# Minibinder interface on an alphaproteobacterial ACT domain-containing protein

A phenylalanine closes the target chain, placing an aromatic ring at its C-terminus beside a patch of strands and loops. The target, an ACT domain-containing protein from Alphaproteobacteria, was paired with a 94-residue minibinder. Nothing was tested at the bench: all structures and binding effects were computed.

Target sequence: MAGTLFGGKKPRIVEINGVPIEAELNPFMLFVCNQDKPGFIGSLGVTLGNAGVNIASFNLGRTAPGADAIALVSLDQVVGADVLEKVRALPHVTQVMPLRF

Starting binder: QSLERELEIALERMLAFKEFLKKTYDDVYIDAYLEDDTAYMALYLGGKIFLKMEFSKEQAKRLYKIVKNSKKKKYKVHYKPLKKLYNEIKKEEQ

In silico complex, binder last:
């Protein structure tokens, strides 16, 4: 058997907390639960950008329009407690969890 | 790079995430199962799936072989779930 017969597709995350999502594993990720209100993505981007944190990728999941949603954000670095608290303080954010892989 | 390396990364990162969650939660474990001809490895929190990763049946069989033949003690957490999944796949292939 050649090692490439099963190949091509990297393992990927397909669900978090009951919400469908699609993401590759990255060493530093941020999991954010929110109420799917306008402006969330922009506010998150500004908050991280003001802290000097680059976003490598951004993946969204939701169960229905207007329902609770999740964001799985790949970062270039670990974020500190002060940045996490600023994200937690954003309007309509219900949970923030740093993910280290 | 190689498929085997990508599978090893998935094993290591699933374990790392389990260890991270266990710092806060008590009921965190890894399991694996077959559903609609697709294989999954899942991290459970409080008896519910928290995170689910998708694999082909062939990738799942290779995951089991990697863990079975590995000398890395950290992979032992994956042995029982992957053995169960492997047996489910082989049963369907009969």
């Amino acid at each position: 058997m050649a090692g490439t017969l099963f190949g091509g597709k990297k393992p990927r995350i397909v669900e978090i907390n009951g919400v469908p999502i699609e993401a590759e594993l990255n060493p530093f990720m941020l999991f954010v639960c929110n109420q799917d209100k306008p402006g969330f993505i922009g506010s998150l981007g500004v908050t991280l950008g003001n802290a000097g944190v680059n976003i490598a990728s951004f993946n969204l999941g939701r169960t229905a329009p207007g329902a609770d949603a999740i964001a799985l954000v790949s970062l270039d670095q670990v974020v500190g407690a002060d940045v996490l608290e600023k994200v937690r303080a954003l309007p309509h954010v219900t949970q923030v969890m740093p993910l280290r892989f | 790079q190689s498929l085997e390396r990508e599978l090893e990364i998935a094993l290591e990162r699933m374990l790392a995430f389990k260890e991270f969650l266990k710092k806060t939660y008590d009921d965190v474990y890894i399991d694996a199962y077959l559903e609609d001809d697709t294989a999954y490895m899942a991290l459970y929190l409080g008896g519910k799936i928290f995170l689910k990763m998708e694999f082909s049946k062939e990738q799942a069989k290779r995951l089991y072989k990697i863990v079975k033949n590995s000398k890395k003690k950290k992979y032992k957490v994956h042995y029982k779930p992957l053995k169960k999944l492997y047996n489910e796949i082989k049963k369907e292939e009969q």

The binder's third strand initially paired with target residues Arg12 to Asn17, while its first helix lay across target Pro11, Leu25 and Phe101. Each mutant was built on the current lead, the best binder up to that point, and compared with it.

## The binder's third strand and surrounding positions

Tyr25Phe altered a binder loop residue that only grazed target Met97. The variant was predicted to lose affinity, and no reliable complex could be modelled. The missing hydroxyl may have mattered, but the contacts did not show why.

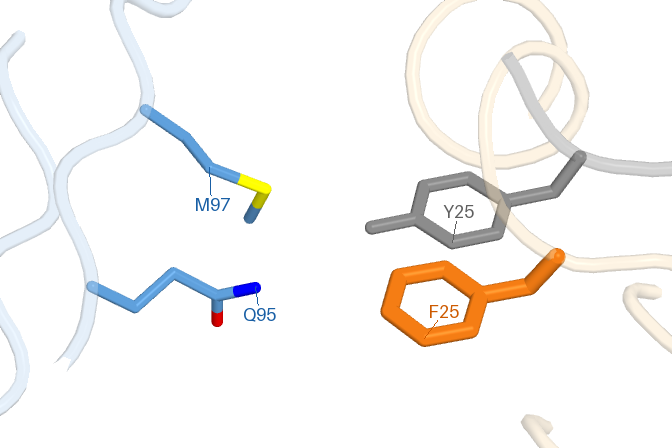
Tyr25Phe near target Gln95 and Met97, with the old side chain gray, the new one orange and target residues blue. Throughout, dashed lines are the polar contacts of just the one model drawn; a bond that most other predictions lack is treated as absent in the text.

Phe50Leu + Met53Tyr changed two strand residues. Phe50 had rested against target Ile16, Asn17 and Met97, and Met53 against target Pro11, Arg12, Ile13 and Leu25. According to the structural model, the pair greatly decreased binding, leaving the binder's placement uncertain. Shrinking one hydrophobic side chain or enlarging the other could have spoiled the fit.

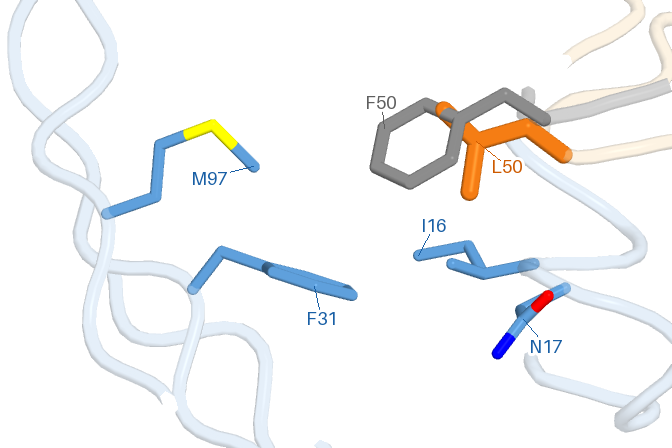
Phe50Leu with target Ile16, Asn17, Phe31 and Met97.

In Leu51Phe + Gln59Tyr, the strand leucine had touched target Ile13 and Ile16, and the glutamine, in the second helix, had hydrogen-bonded to the backbone of target Lys9. After these mutations, the binder was expected to hold on far more loosely than the current lead. No dependable structure emerged; crowding at 51 and a lost hydrogen bond at 59 were both plausible causes.

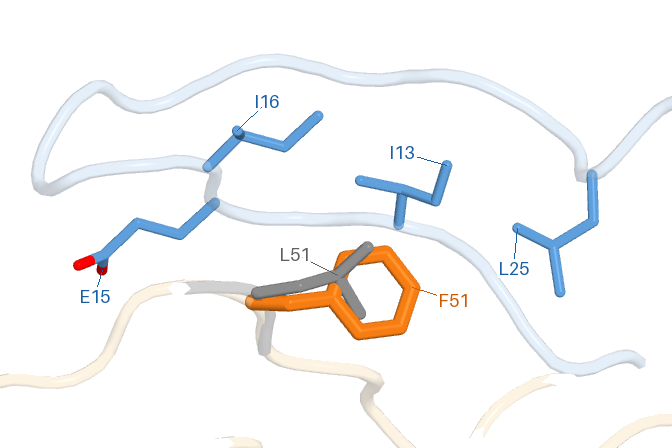
Leu51Phe with target Ile13, Glu15, Ile16 and Leu25.

Glu6Arg + Phe55His replaced a first-helix glutamate that brushed target Lys10 and Pro11, and a strand phenylalanine lying against that proline. With both mutations, predicted binding came out far weaker, without a trustworthy docked arrangement. Arginine may have been repelled by the lysine, or histidine may have been too polar a cover for the proline.

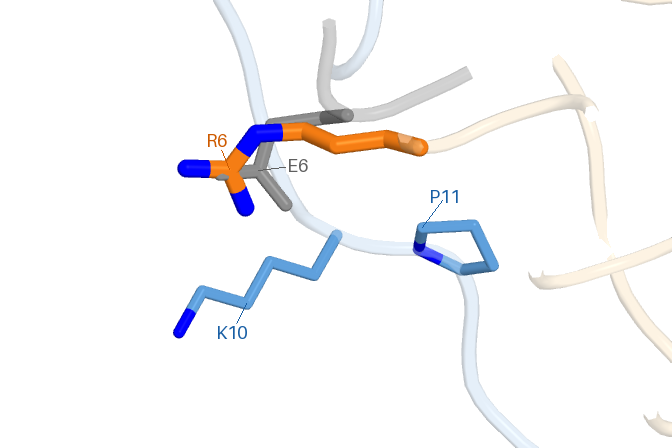
Glu6Arg with target Lys10 and Pro11.

Leu51His + Glu58Asp combined the leucine facing target Ile13 and Ile16 with a second-helix residue that had no lasting target contact. The mutant was expected to bind far less avidly than the current lead, and could not be placed with confidence. A polar ring against two isoleucines was the likelier problem, although it was not tested alone.

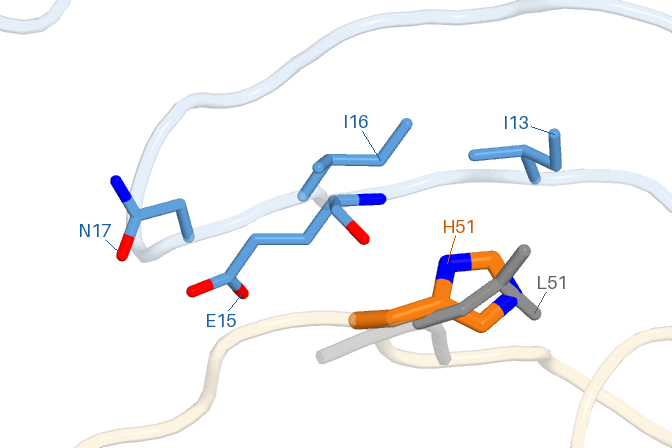
Leu51His with target Ile13, Glu15, Ile16 and Asn17.

## The first helix and the target's C-terminal stretch

Phe20Asn exchanged a helix ring that sat on target Met97 and Pro98 for a small amide. The predicted change in binding was a large increase, and this mutant became the current lead. Asn20 touched target Arg100 and hydrogen-bonded to its backbone, while binder Phe17 gained a backbone hydrogen bond to the same residue. Removing the bulky ring may have let the helix settle more comfortably against the target's tail.

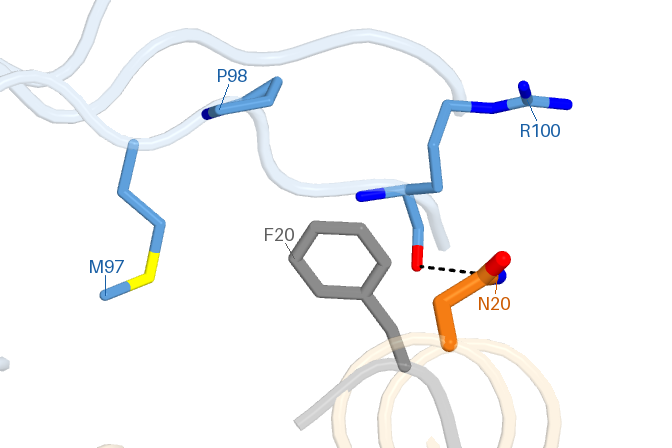
Phe20Asn with target Met97, Pro98 and Arg100.

Arg13Met replaced a helix arginine lying against target Leu25, Pro27 and Phe101. The variant gained predicted affinity and was carried forward. Met13 contacted target Ile13, Leu25 and Phe101, nonpolar surroundings that probably suited an uncharged side chain better.

The binder also shifted. Its Glu6 formed a salt bridge with target Lys10, and its Ile9 reached target Pro27 and Phe101. Both hydrogen bonds to target Arg100 disappeared, as did binder Phe17's contact with target Phe101.

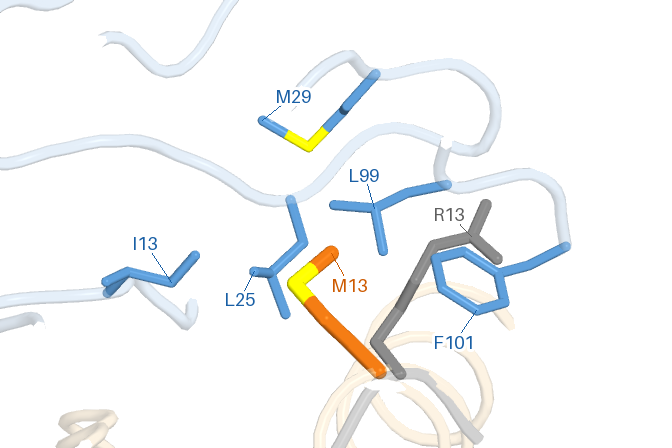
Arg13Met with target Ile13, Leu25, Met29, Leu99 and Phe101, the old binder superimposed on the new pose.

## Along the paired strands

Phe50Trp + Glu54Val changed two residues whose backbones paired with the target. Phe50 had touched target Ile16 and Asn17; Glu54 had touched target Val14 and Arg12, forming a salt bridge with the latter. According to the model, binding increased, and both mutations joined the lead.

The backbone pairing survived. Trp50 additionally reached target Phe31 and made a further hydrogen bond to Asn17. Val54 gave up the salt bridge but still touched Arg12 and Val14, and binder Met53 picked up target Leu25. The larger ring, valine's preference for strands, or both could have accounted for the gain.

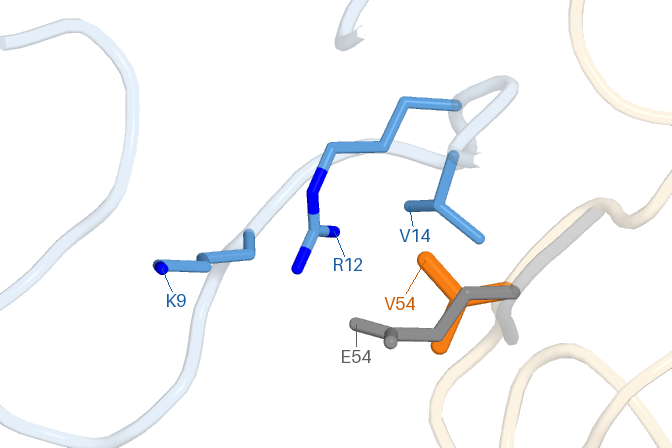
Glu54Val with target Lys9, Arg12 and Val14.

Phe55Tyr added a hydroxyl to the ring covering target Pro11. Afterwards, the modelled binder held on far more loosely than the current lead. Tyr55 still met the proline, and binder Ile9 traded target Asn26 for Leu25. These small changes did not explain the loss, though the hydroxyl may have lacked room or a partner.

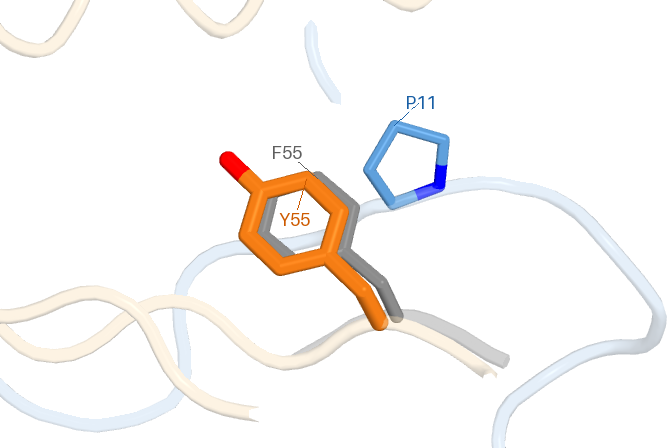
Phe55Tyr with target Pro11.

Ala10Leu + Leu51Ile enlarged a helix alanine that skimmed target Leu25 and reshaped the leucine against target Ile13 and Ile16. With this pair, computed binding came out weaker. Ile51 kept both neighbours, while Leu10 gained contact with target Leu25 and binder Met53 lost it. Leu10 may have displaced the methionine, but altered branching at 51 could also have contributed.

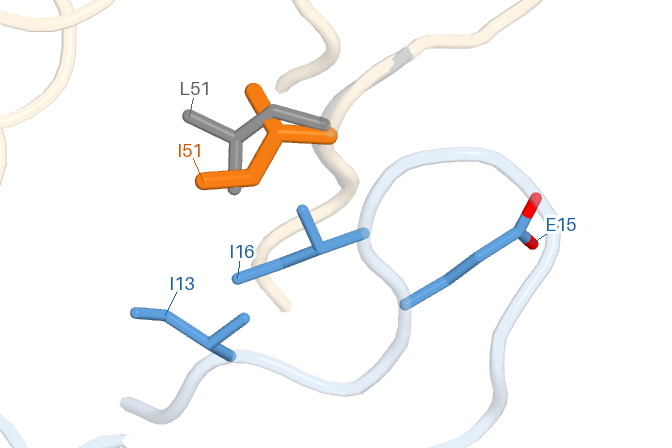
Leu51Ile with target Ile13, Glu15 and Ile16.

## Around target Phe101, Val14 and Met97

Arg5Glu reversed the charge of a helix residue that hydrogen-bonded to the backbone of target Phe101. The mutant was predicted to bind less avidly than the current lead. Glu5 made no persistent target contact. Glutamate could not donate that hydrogen bond, and may also have been repelled by the chain's terminal carboxylate.

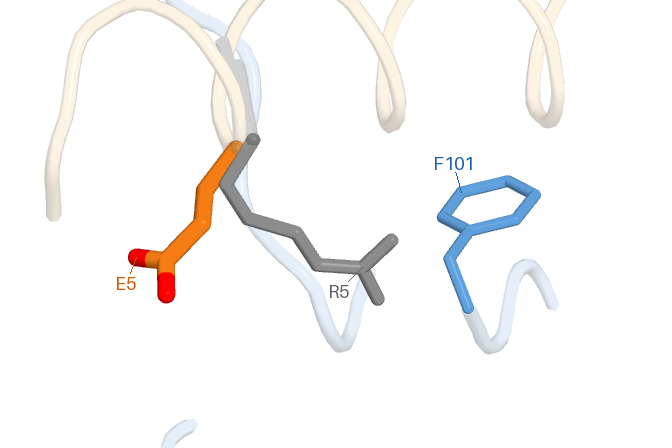
Arg5Glu with target Phe101.

Val54Ile lengthened the strand residue lying against target Arg12 and Val14. The predicted change in binding was negligible, so valine stayed. Ile54 kept those contacts and the backbone pairing, and binder Leu7 picked up target Pro11. Either beta-branched side chain apparently served.

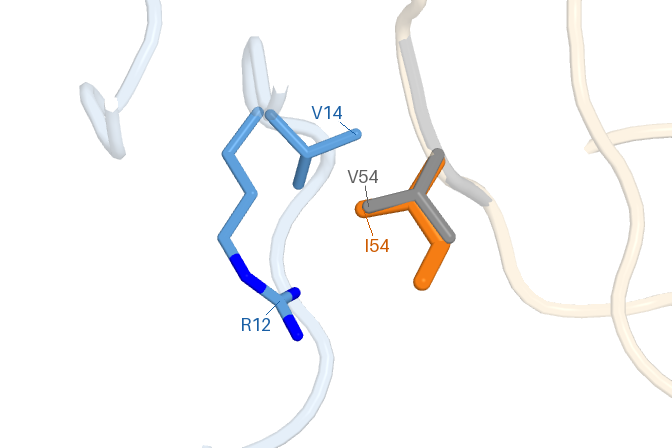
Val54Ile with target Arg12 and Val14.

Ala16Phe put a ring where a helix methyl group had touched target Phe101. The variant roughly kept its predicted affinity and was not adopted. Phe16 spread over target Met97, Leu99 and Phe101; binder Leu3 and Leu7 reached target Pro11, and Ile9 reached target Leu25. However, binder Asn20 lost target Met97 and Trp50 lost target Phe31, so gains and losses may have cancelled.

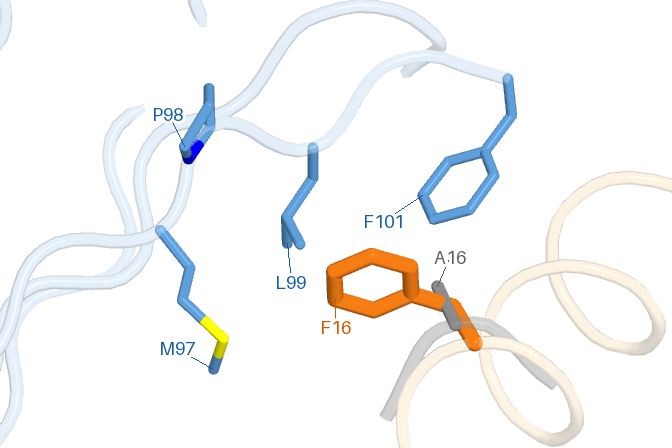
Ala16Phe with target Met97, Pro98, Leu99 and Phe101.

Glu12Gln neutralized another helix residue leaning on target Phe101. According to the model, binding was essentially unaffected, and the lead stood. Gln12 made the same contact, suggesting that charge mattered little there.

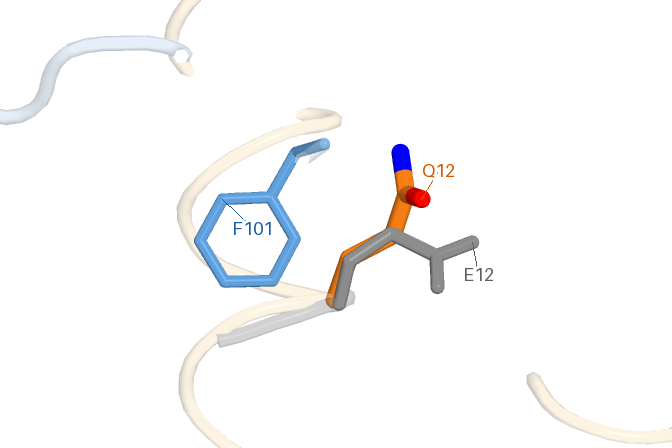
Glu12Gln with target Phe101.

Ala16Met placed a flexible side chain at the alanine beside target Phe101. After the mutation, the binder was expected to hold on about as tightly as the current lead, which was retained. Met16 touched target Met97, Leu99 and Phe101, and binder Gln1 hydrogen-bonded to the backbone of target Leu25. As with phenylalanine, covering more surface brought no evident benefit.

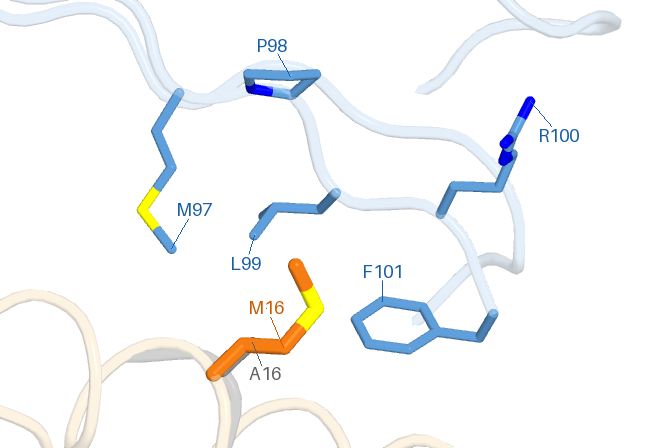
Ala16Met with target Met97, Pro98, Leu99, Arg100 and Phe101.

Asn20Glu added charge to a helix residue that by then rested on target Met97. Predicted binding came out about equal, and asparagine was kept. Glu20 touched the same methionine. This fitted the idea that losing the original ring had mattered more than which polar residue replaced it.

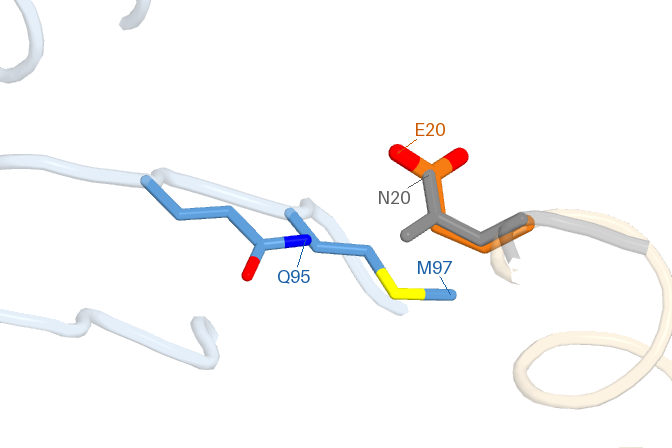
Asn20Glu with target Gln95 and Met97.

## Contacts with target Pro11, Ile13 and the C-terminus

Arg5Asn + Leu51Ala shortened the arginine bonded to the backbone of target Phe101 and the leucine against target Ile13 and Ile16. The mutant was expected to bind far less avidly than the current lead. Asn5 had no stable partner, and Ala51 only grazed target Ile13, Glu15 and Ile16. Binder Ala16 also lost target Phe101, while Leu7, Ile9 and Phe17 gained contacts. The lost hydrogen bond and the thinner hydrophobic packing may each have contributed.

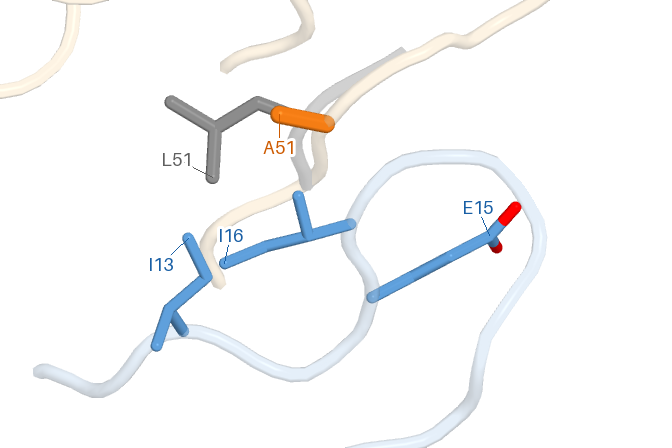
Leu51Ala with target Ile13, Glu15 and Ile16.

Phe55Met swapped the ring on target Pro11 for a flexible chain. The predicted change in binding was a large decrease. Met55 still touched the proline, binder Met53 traded target Ile13 for Arg12, and binder Glu6 and Ile9 added contacts with target Lys10 and Leu25, respectively. Methionine probably could not reproduce the fit of a flat ring.

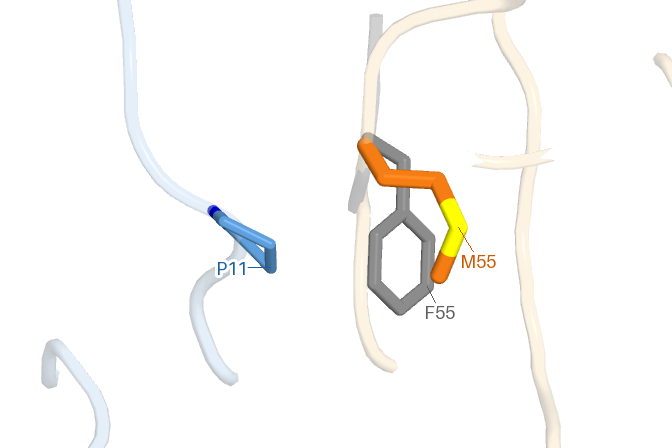
Phe55Met with target Pro11.

Phe55Trp enlarged the ring facing target Pro11. The variant lost a great deal of predicted affinity. Trp55 kept the proline contact, and binder Met13 and Met53 reached target Met29 and Arg12, respectively. However, binder Ile9 left target Asn26 and Pro27, and Trp50 lost its extra hydrogen bond to target Asn17. Together with tyrosine and methionine, this suggested a site sensitive to phenylalanine's exact size and shape.

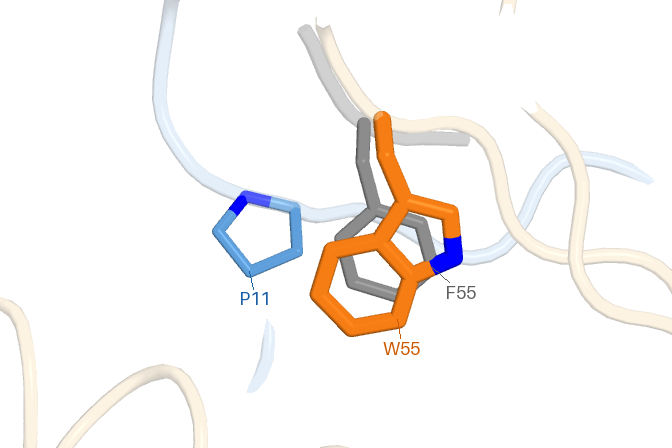
Phe55Trp with target Pro11.

## What the predictions favored

The best design carried Arg13Met + Phe20Asn + Phe50Trp + Glu54Val. It was predicted to bind far better than the starting binder, with a confidently modelled interface.

Final binder: QSLERELEIALEMMLAFKENLKKTYDDVYIDAYLEDDTAYMALYLGGKIWLKMVFSKEQAKRLYKIVKNSKKKKYKVHYKPLKKLYNEIKKEEQ

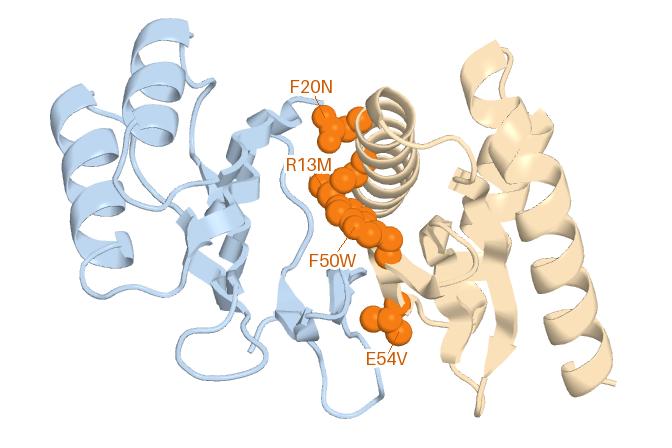
The final complex, with the target pale blue, the binder pale orange and side chains differing from the start as orange spheres.

The predictions favored a binder strand paired with the backbone of target Arg12, Val14, Glu15 and Asn17. Along it, they preferred tryptophan at 50 together with valine or isoleucine at 54. Leu51 and Met53 covered target Ile13, Ile16 and Leu25; every replacement fared worse, though always alongside another mutation. The clearest preference was phenylalanine at 55, against target Pro11.

On the first helix, the model favored methionine at 13 against target Leu25 and Phe101, arginine at 5 to reach the terminal residue's backbone, and a polar residue at 20. Binder Ile9 and Phe17 supplied further hydrophobic contacts but were never varied. Position 12 tolerated losing its charge, and extra bulk at 16 added nothing.

The predictions argued against an acid at 5, arginine at 13, phenylalanine at 20, and tyrosine, methionine or tryptophan at 55.